# Side-chain recognition between a minibinder and a GreA/GreB elongation factor

The target is a GreA/GreB family elongation factor from Verrucomicrobiaceae, or one domain of it: MNSPLLSEADLARLESIHDLTSPPPQPSHEQRLALAGYLAFAAATDDPSSLDLRVGFGDEVILLSPSDATDDFRLRIVMPHEADPAEGRISVLAPVSLAVLGHEKGRVVSWQANGAMRQMRIAEVRKQREASLAPLSS

The starting design is an 80-residue minibinder: SNVEEALERLEEKLERLEEEKGGKISKEELEELKEAYIKAFKMLLEAKKKEGELSEEETDELTDRFLKLRKKIMKYMKKQ

Co-folded model of the target and the binder:
């Protein structure tokens, strides 16, 4: 199982949230523990070529259900204060965000939503420099 | 607790390495610390699953200590 791999900048963003030095909303106790668990296994690199196929902050991500063609999910992972779900900007503290952040295109990820386990594949990762500035629709 | 004891041992080991090596801790020593760190953090996750073993306050304090230790380990790994 591959550990998540982040840029140094994205790692610093996560650290600022756990340390309570980023703008509110501050993480709940449960979110802080989840973030600490993520960070325990995460690695970081200063080599941008290592991140070409990996989900980073601000990248456009498309998740597809392997079993239900009508069940897709499009998002950009952002800092908690930047969240706007109507525009597809999902807080990094959301379970789906921690499940995909730092992982490669093609990986099947799982997370809890509304009391059920969701499972999807990372079908596309469009790095921020290639992604449209227009809002994502869900 | 077993989690706190494991964390204390790691903190002390890094402190001794810092004193003895003056910041020239080897890549192998840092990888060993990282592996032990991950083991100890898994113990925290297991302890949190057990009702009554850790309070929220104890969990917060331990996670803060784990992340501070992690930052030190990663700082040394970047200097390599």
């Amino acid at each position: 199982m591959n550990s998540p791999l982040l840029s140094e900048a994205d790692l610093a963003r996560l650290e600022s949230i756990h340390d309570l030095t980023s703008p509110p909303p501050q993480p709940s106790h449960e979110q802080r523990l989840a973030l600490a668990g993520y960070l325990a296994f995460a690695a970081a690199t200063d080599d941008p070529s290592s991140l070409d196929l990996r989900v980073g902050f601000g990248d456009e991500v498309i998740l597809l259900s392997p079993s239900d063609a009508t069940d897709d999910f499009r998002l950009r992972i952002v800092m908690p204060h930047e969240a706007d779900p109507a525009e597809g900007r999902i807080s990094v503290l959301a379970p789906v965000s921690l499940a995909v952040l730092g992982h490669e295109k093609g990986r099947v990820v799982s997370w809890q939503a509304n009391g059920a386990m969701r499972q999807m594949r990372i079908a596309e990762v469009r790095k921020q420099r290639e992604a449209s500035l227009a809002p994502l629709s869900s | 607790s077993n989690v706190e004891e494991a964390l204390e041992r790691l903190e002390e080991k890094l402190e001794r390495l810092e004193e003895e090596k003056g910041g020239k801790i080897s890549k192998e020593e840092l990888e060993e610390l990282k592996e032990a760190y991950i083991k100890a953090f898994k113990m925290l996750l297991e302890a949190k699953k057990k009702e009554g073993e850790l309070s929220e306050e104890e969990t917060d304090e331990l996670t803060d200590r784990f992340l501070k230790l992690r930052k030190k380990i990663m700082k040394y790994m970047k200097k390599q």

The site is mostly helical. Target Leu33, Ala36, Gly37, Leu39, Ala40 and Phe41 form a nonpolar surface, flanked by target His29 and Arg32 on one side and Glu8, Glu15, His18 and Asp19 on the other. The binder's second helix covers much of the nonpolar surface, while its third helix reaches both polar flanks.

All structures and outcomes here are computed predictions, not laboratory measurements. Each mutant is made from, and compared with, the best design so far, called the parent. Substitutions always refer to the binder.

## 1. L45F + E56L + R70Q

L45F + E56L + R70Q is predicted to be strongly deleterious. In the parent, binder Leu45 rests on target Leu33 and binder Glu56 on target His29. Binder Arg70 forms a salt bridge with target Glu15 and a hydrogen bond to the backbone of target Leu39. The mutant cannot be placed reliably on the target, so the loss cannot be traced to any one contact.

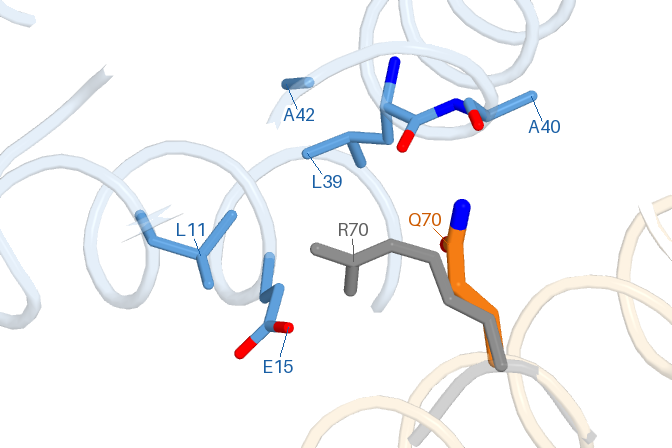
R70Q near target Glu15 and Leu39, with the mutant laid onto the parent's pose; the old side chain is gray, the new one orange and the target's residues blue. These views use one predicted model apiece and draw its polar contacts as dashes; the text follows the consensus of the predictions, so the two can differ.

## 2. L44F + E56K

L44F + E56K comes out behind in the prediction. Binder Phe44 meets target Leu33 as the leucine did, but binder Lys56 gives up the contact with target His29. The salt bridge from binder Asp60 to target Arg32 also disappears. Reversing a charge may unsettle the acidic patch that faces this basic flank.

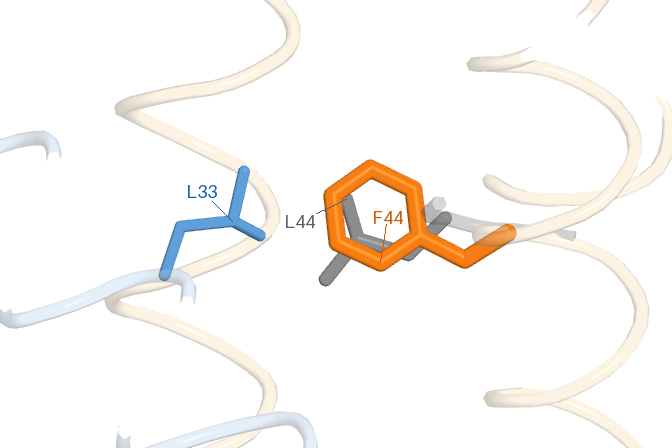
L44F beside target Leu33.

## 3. L44F + E56R

L44F + E56R is also a predicted loss. Binder Phe44 stays against target Leu33, binder Arg56 finds no steady partner, and binder Asp60 again loses its bridge to target Arg32. The matching behavior of lysine and arginine fits a charge effect, but both mutants carry L44F, which could equally be responsible.

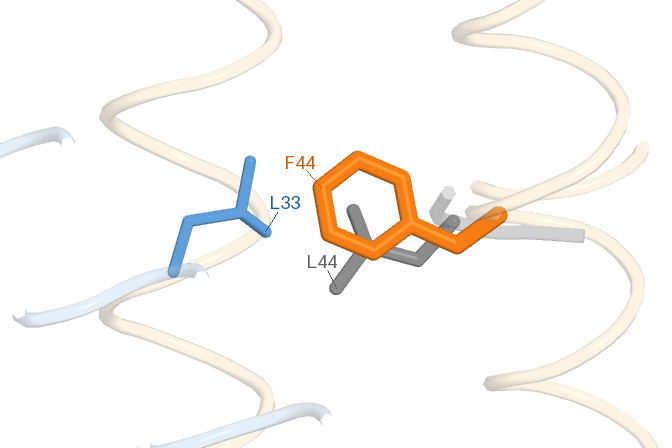
L44F in this mutant, with target Leu33.

## 4. Y37W + F41M + E56A

Y37W + F41M + E56A is predicted to diminish binding sharply. In the parent, binder Tyr37 covers target Ala40, and binder Phe41 lies over target Ala36 and Gly37. Such small residues leave a flat surface that suits an aromatic ring, and flexible methionine may cover it less well. The mutant's placement is uncertain, however, and the enlarged ring at binder position 37 or the shortened side chain at 56 may also matter.

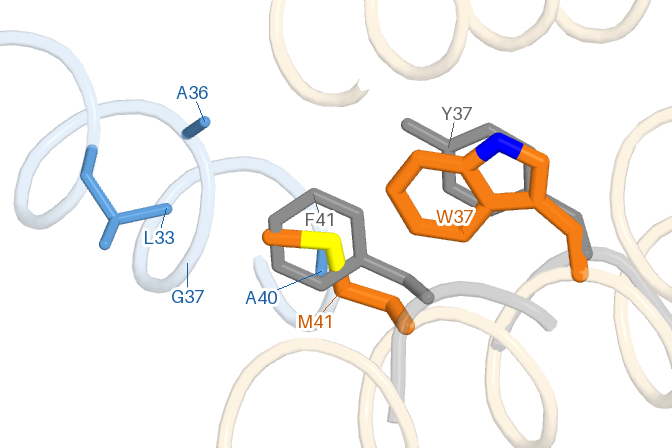
F41M and Y37W with target Leu33, Ala36, Gly37 and Ala40.

## 5. I38R + L45V + E56H

The prediction puts I38R + L45V + E56H behind the parent. Binder Arg38 keeps the contact with target Phe41 and adds hydrogen bonds to the target backbone at Ala40 and Phe41, while binder Arg70 gains one at target Ala42. However, the shorter binder Val45 only grazes target Leu33. Target His29 still meets binder His56 but loses its packing against binder Asp60. The added hydrogen bonds apparently do not repay the lost packing.

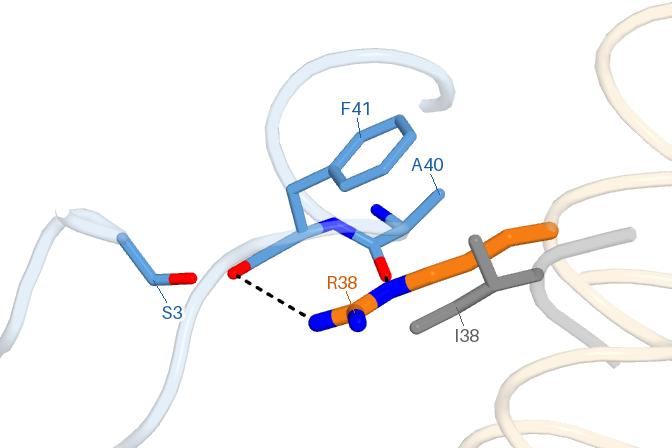
I38R with target Ser3, Ala40 and Phe41.

## 6. I38L + E56R + R70D

I38L + E56R + R70D gives a large predicted loss. No dependable binding arrangement emerges. Aspartate at binder position 70 would put a negative charge near target Glu15, the former partner of the arginine, so repulsion is plausible. The accompanying changes opposite target Phe41 and His29 prevent a firm assignment.

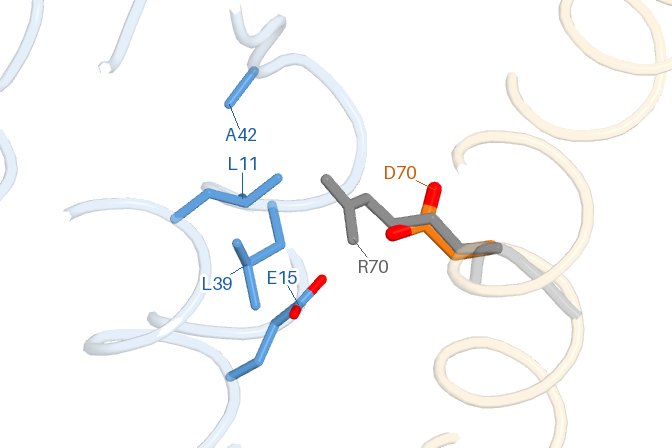
R70D near target Glu15 and Leu39, with the mutant laid onto the parent's pose.

## 7. K48N + E56V

K48N + E56V is predicted to be deleterious. The parent's Lys48 and Glu56 lean against target Leu33 and His29, respectively, showing that charged residues can also supply packing surface. Asparagine and valine may be too short to do the same, although the modelled complex is too uncertain to confirm this.

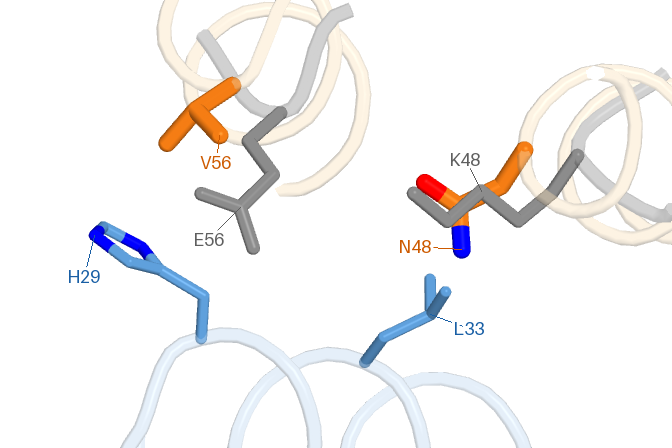
K48N and E56V with target His29 and Leu33.

## 8. L44R + L67Y + R70S

L44R + L67Y + R70S falls far behind in the prediction. It brings a charge to the position facing target Leu33 and a bulky ring to the position between target His18, Ala36 and Leu39. It also removes the arginine that reaches target Glu15. Any of these could be costly, and there is no trustworthy pose to distinguish them.

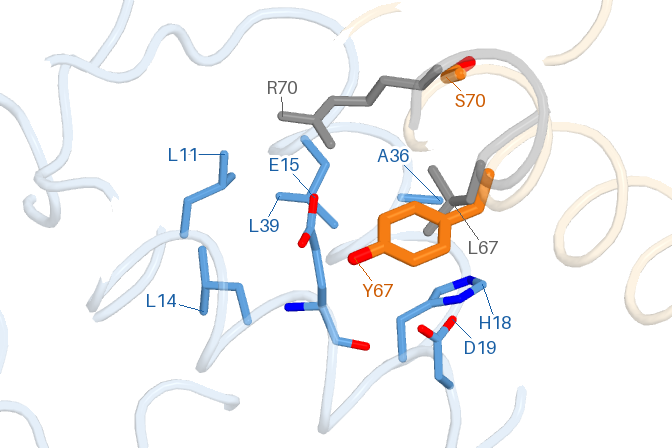
L67Y and R70S near target Glu15, His18, Ala36 and Leu39, with the mutant overlaid on the parent's pose.

## 9. K42M + R70N

K42M + R70N is predicted to be strongly beneficial, and the mutant becomes the parent. Binder Met42 keeps the contact with target Phe41, offering the ring an uncharged partner. Binder Asn70 preserves the hydrogen bond to the backbone of target Leu39, but gives up arginine's packing there and its bridge to target Glu15.

Elsewhere, binder Lys34 gains a hydrogen bond to the backbone of target Ala40, and binder Lys71 loses its bridge to target Asp19. A compact, neutral amide may let the helices settle more favorably, though either substitution could account for the gain.

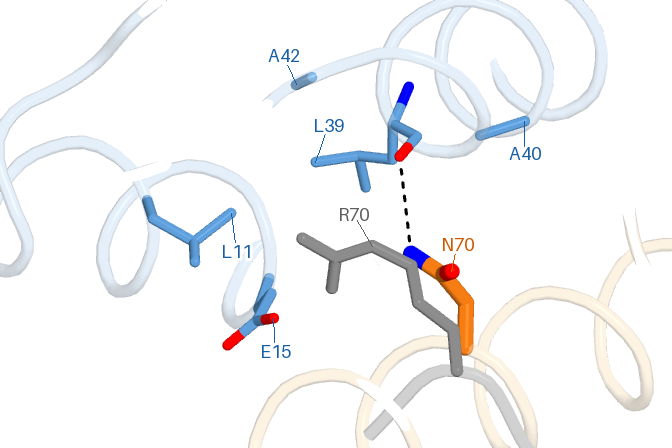
R70N with target Glu15, Leu39 and Ala40.

## 10. L67F + N70R

L67F + N70R brings a large predicted loss. Binder Phe67 still touches target His18 but trades target Ala36 for Glu15 and Leu39. The salt bridges of binder Arg70 and Lys71 return, while binder Lys34 loses its backbone hydrogen bond. Target Arg32 loses both its bridge to binder Asp60 and its contact with binder Thr63. The larger side chains may tip the helix toward the acidic flank at the expense of the basic one.

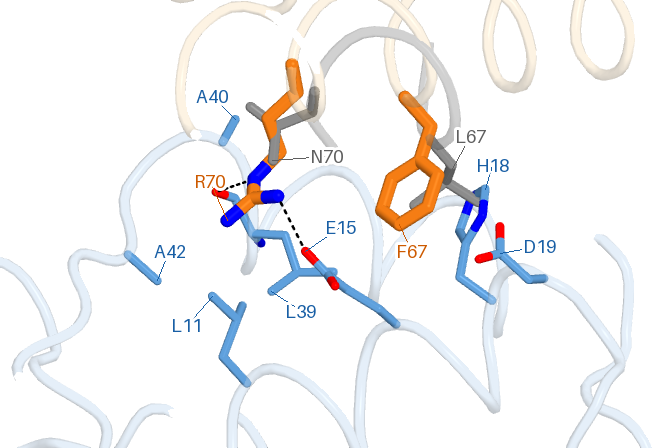
L67F and N70R with target Glu15, His18, Asp19 and Leu39.

## 11. N70R + K72R

N70R + K72R is predicted to diminish binding. Binder Arg70 and Lys71 again pair with target Glu15 and Asp19, and binder Thr59 meets target Leu33. Binder Lys34 releases target Ala40, and binder Thr63 leaves target Arg32.

Binder position 72 has no steady target contact before or after, so the loss probably comes from position 70. Asparagine appears to suit it better than arginine, despite the latter's salt bridge.

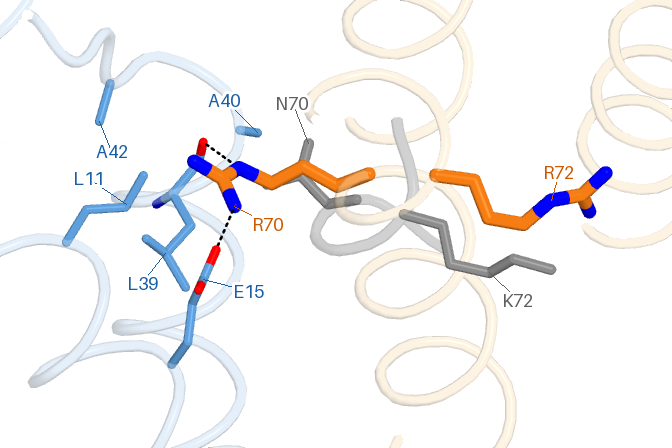
N70R and K72R with target Glu15, Leu39 and Ala40.

## 12. L45A + K48L + M74F

L45A + K48L + M74F is predicted to be highly deleterious. Binder Leu45 and Lys48 both cover target Leu33 in the parent, and alanine would remove much of that cover. Binder Met74 only brushes target Leu11, Glu15 and Ala42, where a rigid ring may not fit. Both explanations are tentative because the mutant has no well-defined position on the target.

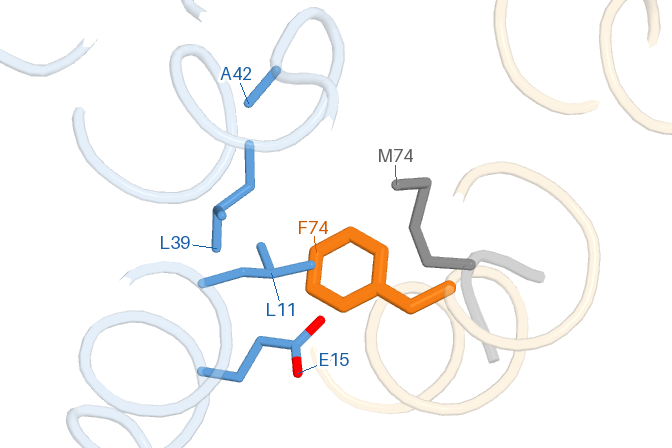
M74F near target Leu11, Glu15 and Ala42, with the mutant laid onto the parent's pose.

## 13. L45M + K78F

L45M + K78F comes out far behind in the prediction. Binder Met45 retains the contact with target Leu33, and binder Phe41 gains one with target Ala40. Binder Phe78, however, has no lasting partner, whereas the lysine lay against target Glu8 and formed a salt bridge with it. Losing that charge pair is the most visible explanation, though methionine may contribute.

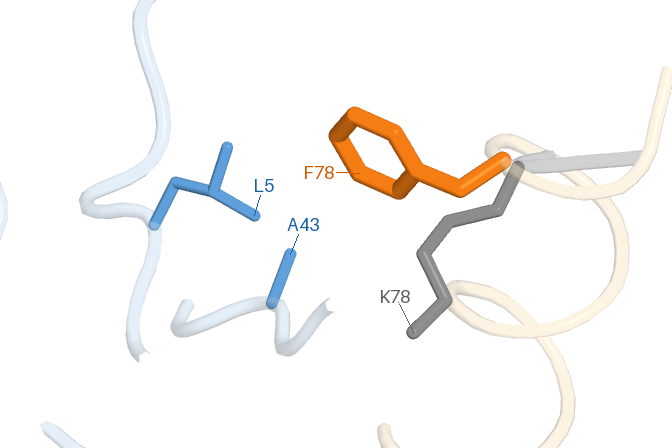
K78F with target Leu5 and Ala43, with the parent laid onto the mutant's pose.

## 14. D64Y + K68E + K78R

D64Y + K68E + K78R yields a predicted gain and is carried forward as the parent. Binder Tyr64 exchanges aspartate's bridge to target Arg32 for contact with target His18. Binder Glu68 hydrogen-bonds to the same histidine, which the lysine scarcely reached. Binder Arg78 lies along target Glu8 and Leu11 and pairs with target Glu15.

Binder Thr63 adds contact with target Leu33, and binder Leu67 with target Arg32 and Leu35, although binder Asp60 loses its hydrogen bond to target His29. Fuller engagement of target His18 and its acidic neighbors plausibly explains the gain, but no single substitution can be credited.

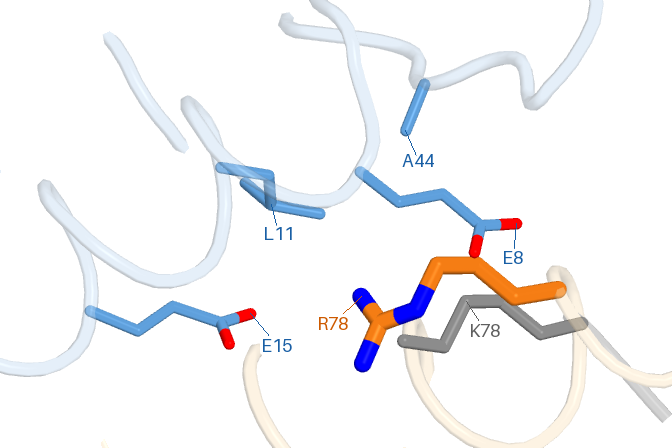
K78R with target Glu8, Leu11 and Glu15.

## 15. F41Y + L44A

F41Y + L44A is predicted to diminish binding greatly. Binder Tyr41 keeps the ring's contacts with target Leu33, Ala36 and Gly37 and adds a hydrogen bond to the backbone of that leucine. Binder Ala44 loses an already faint contact with target Leu33, and binder Leu67 leaves target Arg32. These modest changes do not explain so large a loss. Burying a hydroxyl may be costly, or Leu44 may support the binder's own fold.

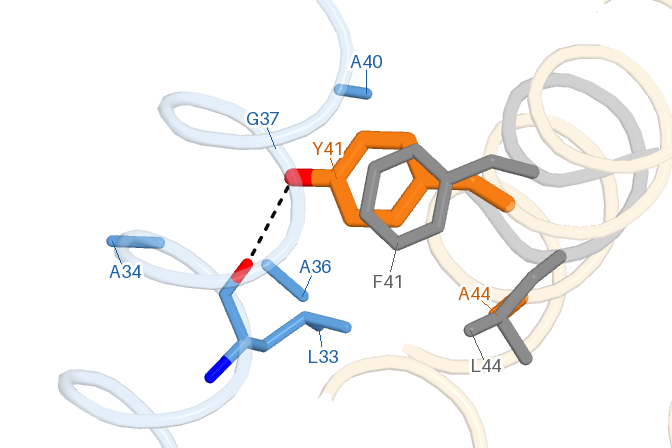
F41Y and L44A with target Leu33, Ala36 and Gly37.

## 16. Y37F + F41Y + E68Q

Y37F + F41Y + E68Q produces a large predicted loss. It removes a hydroxyl near target Ala40, adds one over target Ala36 and Gly37, and neutralizes the hydrogen-bonding partner of target His18. The new contacts cannot be read with confidence. F41Y is shared with the previous mutant, which makes it a suspect, but it is never tested alone.

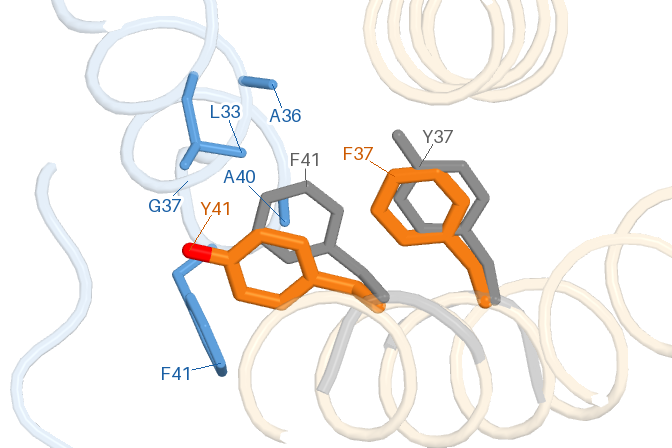
F41Y and Y37F near target Ala36, Gly37 and Ala40, with the mutant overlaid on the parent's pose.

## What the target asks of a binder

The best design is mutant 14, which carries K42M + D64Y + K68E + R70N + K78R and comes out far ahead of the start, with a confidently predicted interface.

Its sequence is: SNVEEALERLEEKLERLEEEKGGKISKEELEELKEAYIKAFMMLLEAKKKEGELSEEETDELTYRFLELNKKIMKYMRKQ

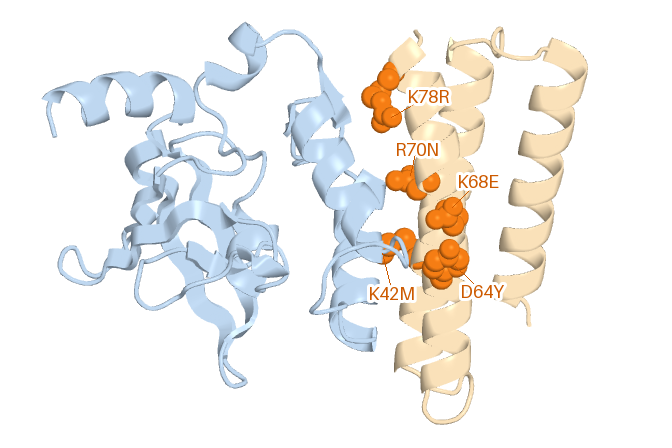
The final complex, with the target pale blue, the binder pale orange and the side chains that differ from the start as orange spheres.

On the binder's second helix, the predictions favor close nonpolar cover. Binder Phe41 lies over target Ala36 and Gly37, and binder Tyr37 over target Ala40. Binder Ile38 and Met42 meet target Phe41, while binder Leu45 and Lys48 cover target Leu33.

On the third helix, they favor a central leucine at binder position 67, with chemistry matched to each flank. Acids at binder positions 56 and 60 face target His29 and Arg32, binder Tyr64 and Glu68 engage target His18, and a long cation at binder position 78 reaches target Glu8 and Glu15. Asparagine is preferred at binder position 70, where it hydrogen-bonds to the target backbone, as does binder Lys34.

The predictions discourage replacing binder Phe41, Leu44, Leu45 or Glu56, placing aromatic rings at binder positions 67 or 78, and restoring binder Arg70. These cautions all rest on combined substitutions. Extra salt bridges and hydrogen bonds do not by themselves bring a predicted gain, so each is best judged alongside the contacts it displaces.